# Shaping a Minibinder Against a Phage Glutaredoxin

The target is a glutaredoxin from the phage family Kyanoviridae. The site considered here spans helices and adjoining loops, mixing hydrophobic and charged side chains.

Target sequence: MQNNMDIVMYSIPGCKYCLHAKELFRRAKVDYEHYVVGKDLTKTDLLEKYPLAHGYPYIVIDGEPIVGGLVETAKLFVQKGLVSSKS

Starting 90-residue minibinder: SNEENSEEAKEEAKEAFEELKKILGKENAELVLKRIEEVAKKKGKKSAKAIAKVLRFMRDAFMDKPPQYSEEDLRDLAELFYILLVGEDD

The predicted pose of the binder on its target:
Amino acid sequence: MQNNMDIVMYSIPGCKYCLHAKELFRRAKVDYEHYVVGKDLTKTDLLEKYPLAHGYPYIVIDGEPIVGGLVETAKLFVQKGLVSSKS
Amino acid sequence: SNEENSEEAKEEAKEAFEELKKILGKENAELVLKRIEEVAKKKGKKSAKAIAKVLRFMRDAFMDKPPQYSEEDLRDLAELFYILLVGEDD
């Protein structure tokens, strides 16, 4: 049921934790869309859709922004059983 | 490299572990540390500096949300945070 999450990640050039977010998604075997602010859209475009957006990577799952970004997304994935330490 | 195991790095790891015990309790903190050490050994990069970094990160990550995690979830989080953080400094 949770295997079809609609995941969108917004980043900036030089985003320190964006590689780590990609690794998280790879381990969870989930697809995601990735948009770069300043290349694919403007910061103004992002804020029009998500007025409280701050910090990168900015992660939205099923239309809901994940407050806490990468860290809270990782906690969510573990709690949902999407990430396993086995093999 | 053994240079990542300075006395300063070992003290930082010890301090971070003591802080994590206050947040998660002794059993859960020991479980987390054991898992971090297992993952570090498997990756061939066990060091006190890396362990301290992961422990401090987990301290901060759980400070605002008291732990409601099973032992399996804690092991999975420990591995995940090791992967996310250590690749940055190694």

Nothing here is measured: structures and binding outcomes alike are computational predictions. Each variant is made from the best design so far and compared with it. Residues belong to the binder unless marked as the target's.

## 1. A61->T, Y69->T, F81->Y

These mutations fall in helix 3, the following loop and helix 4. The starting design has no reliable pose, so the original contacts are unknown. The variant ranks lower for predicted binding. It cannot be placed confidently either, leaving the loss unexplained.

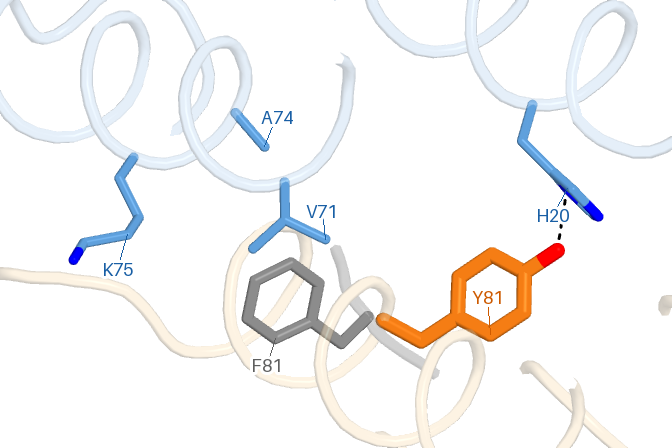
F81->Y near target H20, V71, A74 and K75, with the old side chain gray, the new one orange and target residues blue. These views use one predicted model apiece and draw its polar contacts as dashes; the text counts only contacts that most of the models share.

## 2. F57->T, L77->E

Two hydrophobic residues with unknown contacts, in helices 3 and 4, become polar. The predicted consequence for complex formation is a loss. The pose remains uncertain and offers no explanation.

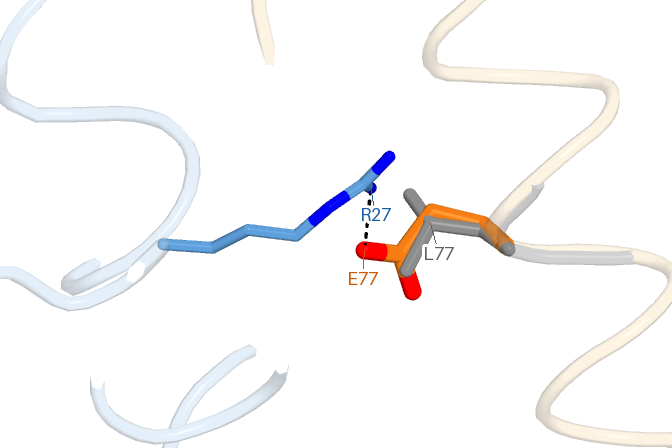
L77->E near target R27, with the old binder laid onto the new pose.

## 3. K65->Y, L80->V

Loop residue K65 becomes aromatic and L80 in helix 4 shortens; neither has assignable contacts beforehand. Computationally, the variant binds more favorably than the start, and both mutations are kept. A credible pose emerges, with Y65 against target V67 and G68, and V80 grazing target L24, A74, V78 and V83. The ring may anchor the loop, although either mutation could be responsible.

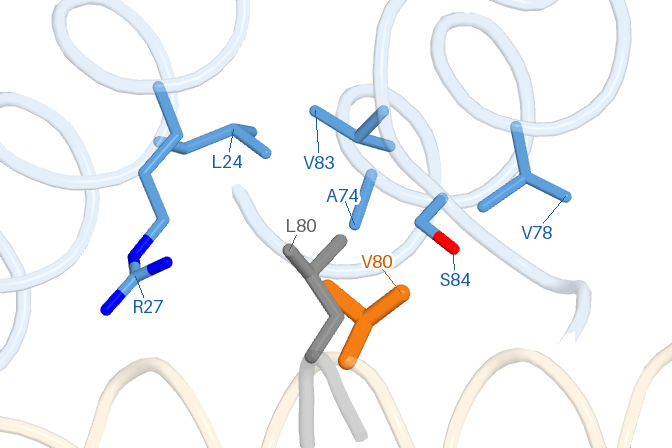
L80->V among target L24, A74, V78 and V83.

## 4. P67->K, I83->P

P67 in the loop has no lasting contact, while I83 in helix 4 rests on target R27. Against the best design so far, the variant ranks higher for predicted binding and is carried forward. K67 forms a salt bridge with target E72, despite the nearby positive charge of target K75, and P83 only brushes target R27. The charge pair may help, as may a proline-induced adjustment of the helix.

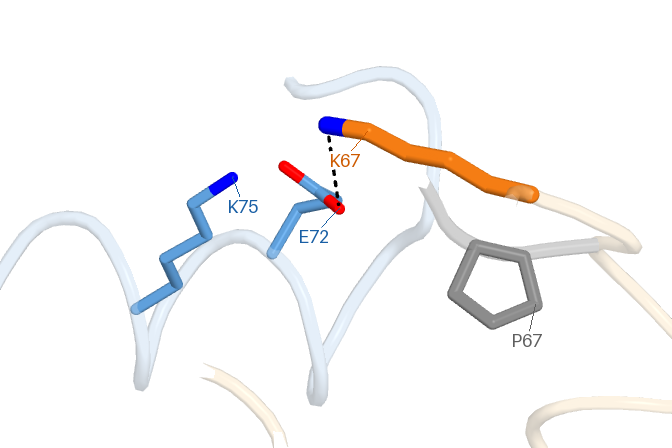
P67->K beside target E72 and K75.

## 5. L85->V

L85 in helix 4 lies against target H20. Shortening it brings a large predicted gain, and valine is retained. V85 scarcely reaches target H20, while F57 shifts onto that histidine from target V71, which Y69 now contacts. The smaller side chain plausibly lets these rings settle better.

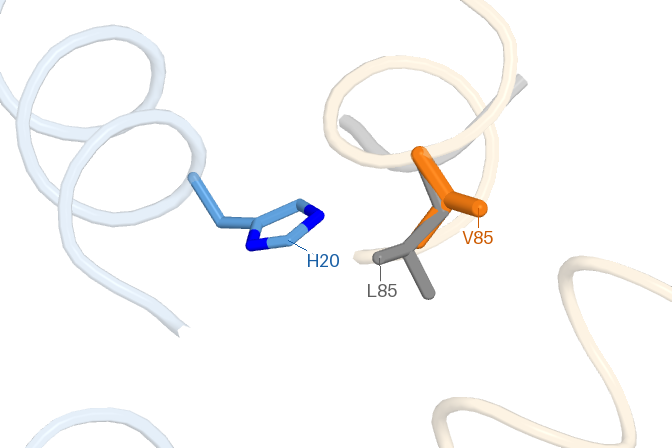
L85->V beside target H20.

## 6. F57->Y, F81->Y

F57 contacts target Y17, H20 and L70, and F81 contacts target V71 and A74. With a hydroxyl added to each, computed binding is far less favorable. No dependable pose remains, perhaps because burying polar groups on this largely nonpolar surface is costly.

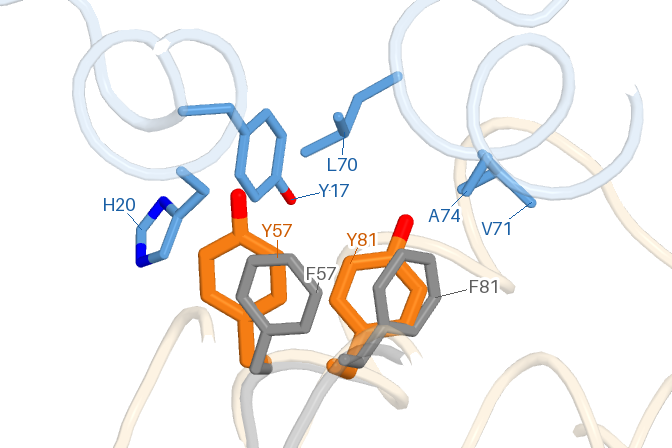
F57->Y and F81->Y, laid onto the earlier design's pose, near target Y17, H20, L70, V71 and A74.

## 7. Y69->H, L84->A

Y69 touches target V71, E72 and K75, hydrogen bonding to the glutamate; L84 in helix 4 covers target H20, E23 and L24. The variant ranks about equally for predicted binding and is not adopted. H69 hydrogen bonds to target K75, and A84 keeps only faint contact. New interactions, including a hydrogen bond from D60 to target Y17, may offset the lost packing.

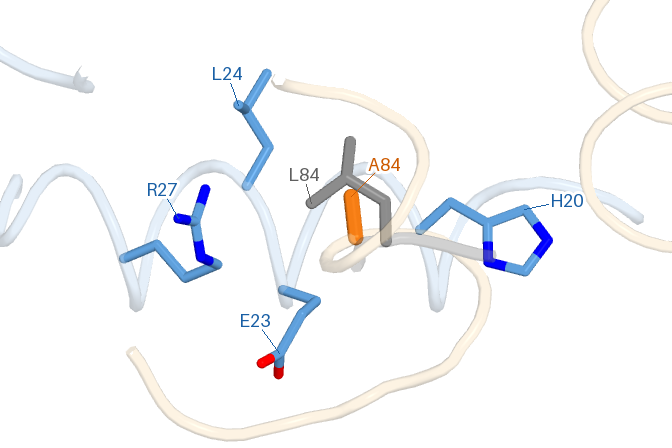
L84->A facing target H20, E23, L24 and R27.

## 8. Y65->F, Y69->E

Y65 lies along target V67, G68 and E72, and Y69 along target V71, E72 and K75. The predicted consequence of replacing both is a large loss. F65 retains only target G68, while E69 pairs with target K75 but approaches target E72. Reduced packing and repulsion between the glutamates probably outweigh the salt bridge.

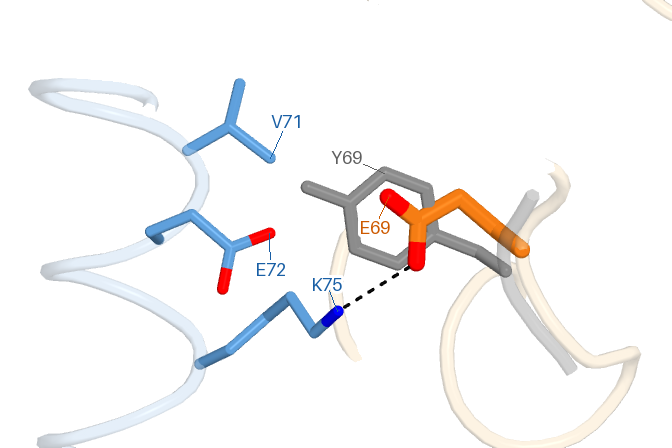
Y69->E near target V71, E72 and K75.

## 9. D76->T, P83->I

In helix 4, D76 touches target V78 and hydrogen bonds to target S85, while P83 now rests on target R27. Computationally, the variant binds far less favorably. Both replacements preserve the packing, but the hydrogen bond disappears, as does the salt bridge from E88 to target R26. These losses may matter, though neither mutation is isolated.

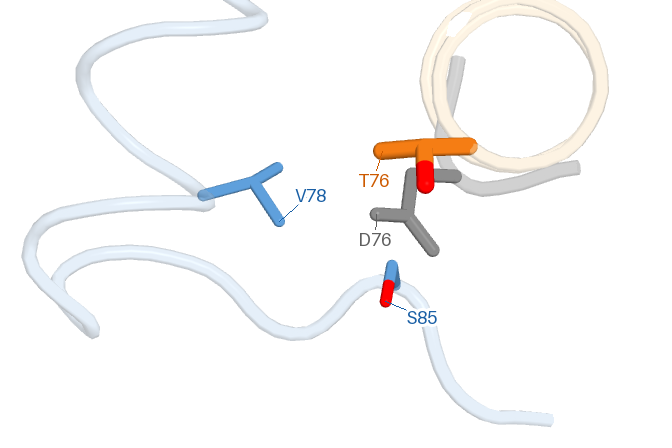
D76->T beside target V78 and S85.

## 10. D64->I, L84->W, E88->D

Loop residue D64 hydrogen bonds to target Y17, and L84 covers target H20, E23 and L24. In the tail, E88 pairs with target R26 and R27. The variant ranks far lower for predicted binding and loses its defined pose. Crowding by tryptophan and disrupted polar contacts are both plausible causes.

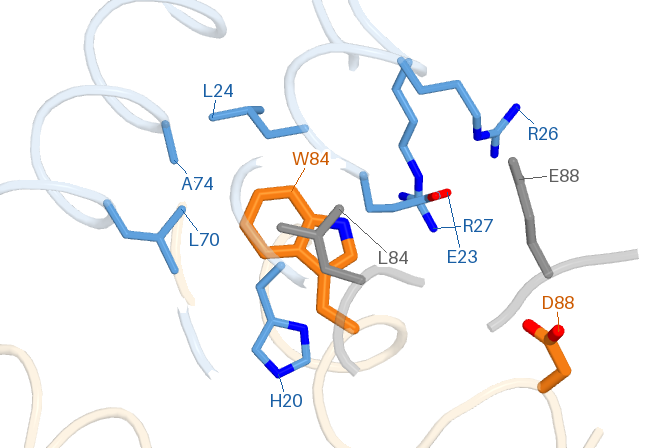
L84->W and E88->D near target H20, E23, L24, R26 and R27.

## 11. F57->V, E79->K

F57 sits against target Y17, H20 and L70, and E79 in helix 4 against target S85 and K86. The modelled effect on complex formation is a large loss. V57 no longer reaches target L70, and K79 leaves target K86, suggesting poorer filling and charge repulsion, respectively.

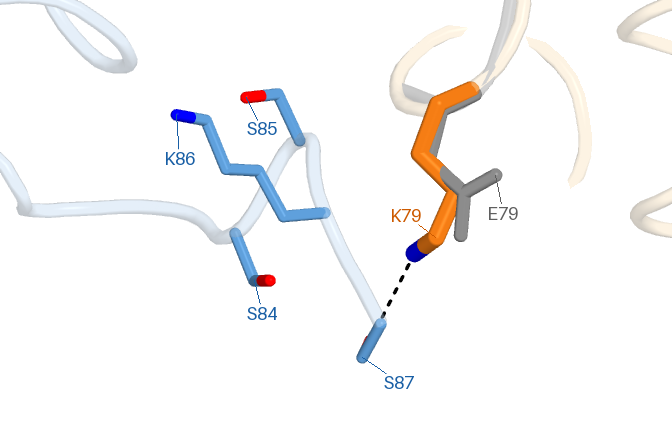
E79->K alongside target S84, S85, K86 and S87.

## 12. F57->Y

Here only the ring contacting target Y17, H20 and L70 changes. Computed binding is far less favorable. Y57 keeps the same neighbors, but V80, L84 and E88 lose contacts elsewhere. The hydroxyl alone therefore suffices for the predicted loss, possibly through a burial penalty or by displacing helix 4.

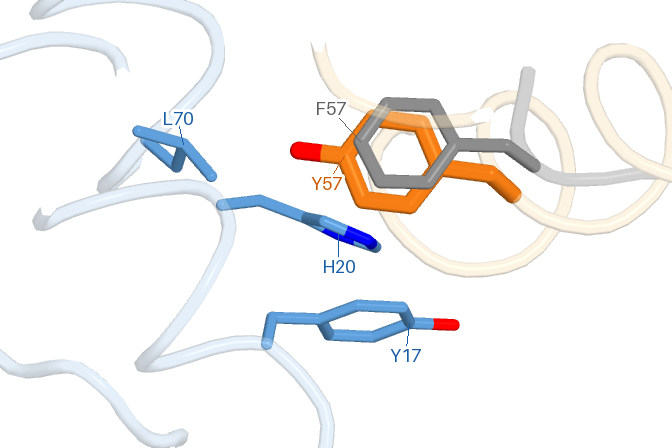
F57->Y among target Y17, H20 and L70.

## 13. Y65->W, Y69->T

The two loop tyrosines together cover target V67, G68, V71, E72 and K75. Against the best design so far, this variant ranks far lower for predicted binding. W65 adds contact with target V71 and a hydrogen bond to target E72, whereas T69 merely skims target K75. Losing the ring at position 69 seems the likelier cause.

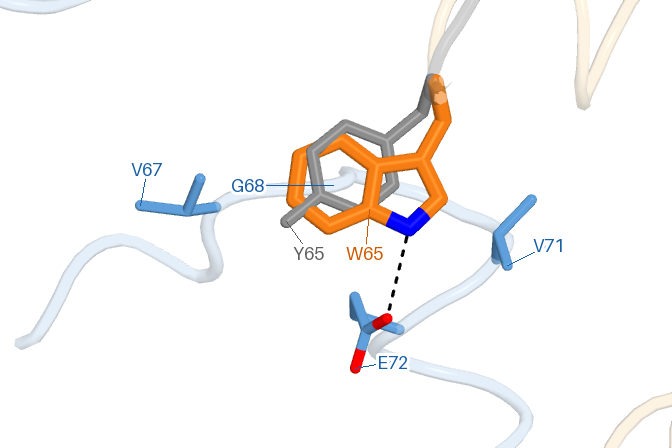
Y65->W near target V67, G68, V71 and E72.

## 14. D76->N, L84->I, E88->L

D76 contacts target V78 and S85, and L84 contacts target H20, E23 and L24. E88 bridges target R26 and R27 but lies near the like-charged target E23. The predicted consequence is a gain, and all three mutations are kept. N76 preserves the hydrogen bond to target S85, I84 additionally reaches target R27, and L88 meets target L19 and H20. Added packing and relieved repulsion may together outweigh the lost salt bridges.

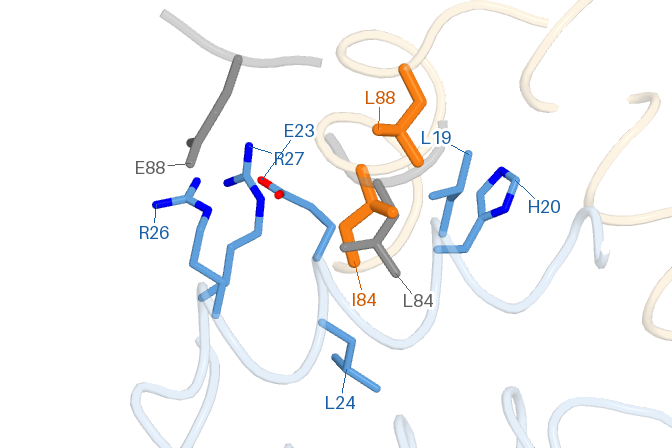
L84->I and E88->L near target L19, H20, E23, L24, R26 and R27.

## 15. Y65->W

Y65, still against target V67, G68 and E72, is now enlarged alone. Computationally, the variant binds comparably to the best design so far, and tyrosine stays. W65 keeps only target G68, though a new salt bridge from D90 to target R26 may compensate. This tolerance further implicates Y69->T in variant 13, albeit on a different background.

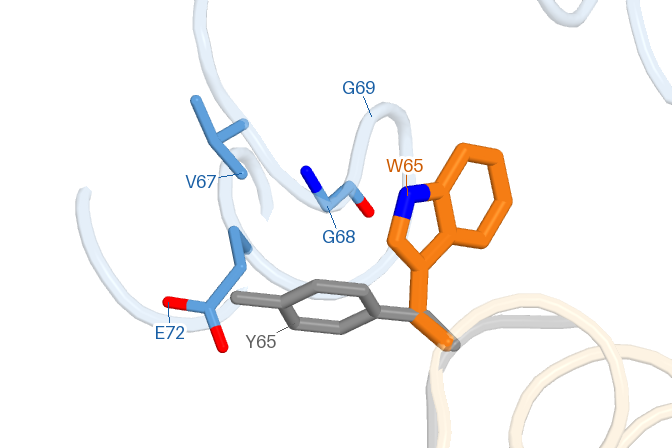
Y65->W beside target V67, G68, G69 and E72.

## 16. F62->A, I84->N

F62 in helix 3 grazes target V71, while I84 covers target H20, E23, L24 and R27. The variant ranks far lower for predicted binding. A62 has no persistent contact, and N84 hydrogen bonds to target R27 and the backbone of target H20. These bonds may poorly replace nonpolar packing, and removing F62 may unsettle the loop, where both tyrosines lose contacts.

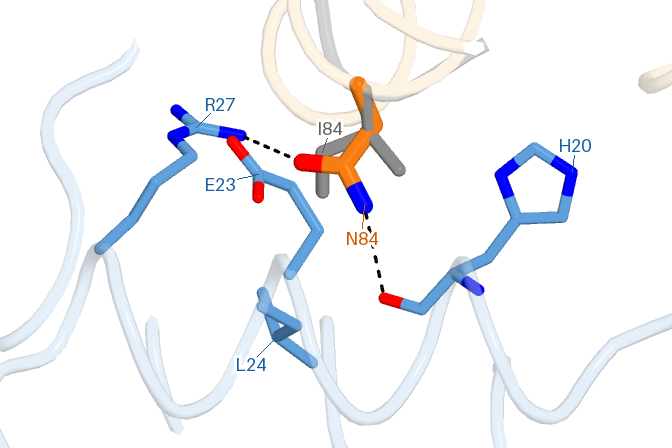
I84->N facing target H20, E23, L24 and R27.

## 17. R56->K, A61->Q

In helix 3, R56 makes no stable contact and A61 hardly reaches target V71. The predicted effect on complex formation is a gain, and both mutations are kept. K56 brushes target Y17, Q61 settles against target V71, and D90 pairs with target R26 as L88 leaves target L19 and H20. Glutamine's longer reach may help, but its contribution is not isolated.

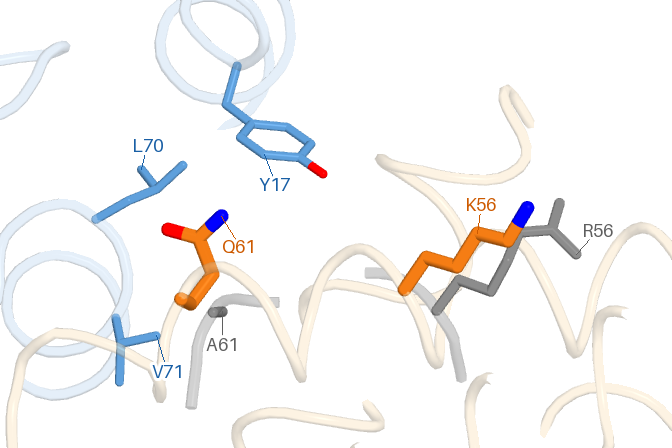
A61->Q and R56->K near target Y17, L70 and V71.

## The resulting design

Variant 17 is the best overall, ranking far above the start for predicted binding. It carries R56->K, A61->Q, K65->Y, P67->K, D76->N, L80->V, I83->P, L84->I, L85->V and E88->L.

Final sequence: SNEENSEEAKEEAKEAFEELKKILGKENAELVLKRIEEVAKKKGKKSAKAIAKVLKFMRDQFMDYPKQYSEEDLRNLAEVFYPIVVGLDD

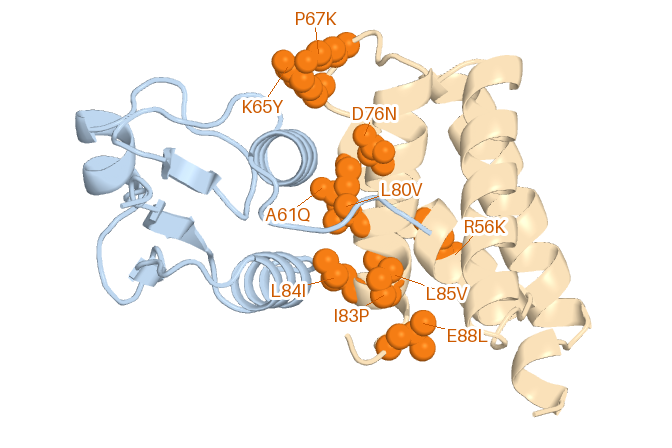
The final complex, with the target pale blue, the binder pale orange and side chains that differ from the start as orange spheres.

## What the target wants from a binder

The predictions favor a nonpolar center, with F57 against target Y17, H20 and L70, and F81 against target L70 and A74. Alongside it, they prefer compact aliphatic residues at 80, 84 and 85, most clearly valine over leucine at 85. In the loop, they favor rings at 65 and 69, covering target V67, G68, V71 and E72.

At the polar rim, the favored design pairs D60, K67, D73 and D90 with target K16, E72, K75 and R26, respectively, and keeps a hydrogen bond from position 76 to target S85.

The clearest change to avoid is tyrosine at 57. With less certainty, because they come in combinations, the predictions also disfavor small residues at 57, tyrosine at 81, threonine or glutamate at 69, tryptophan or asparagine at 84, and lysine at 79 near target K86.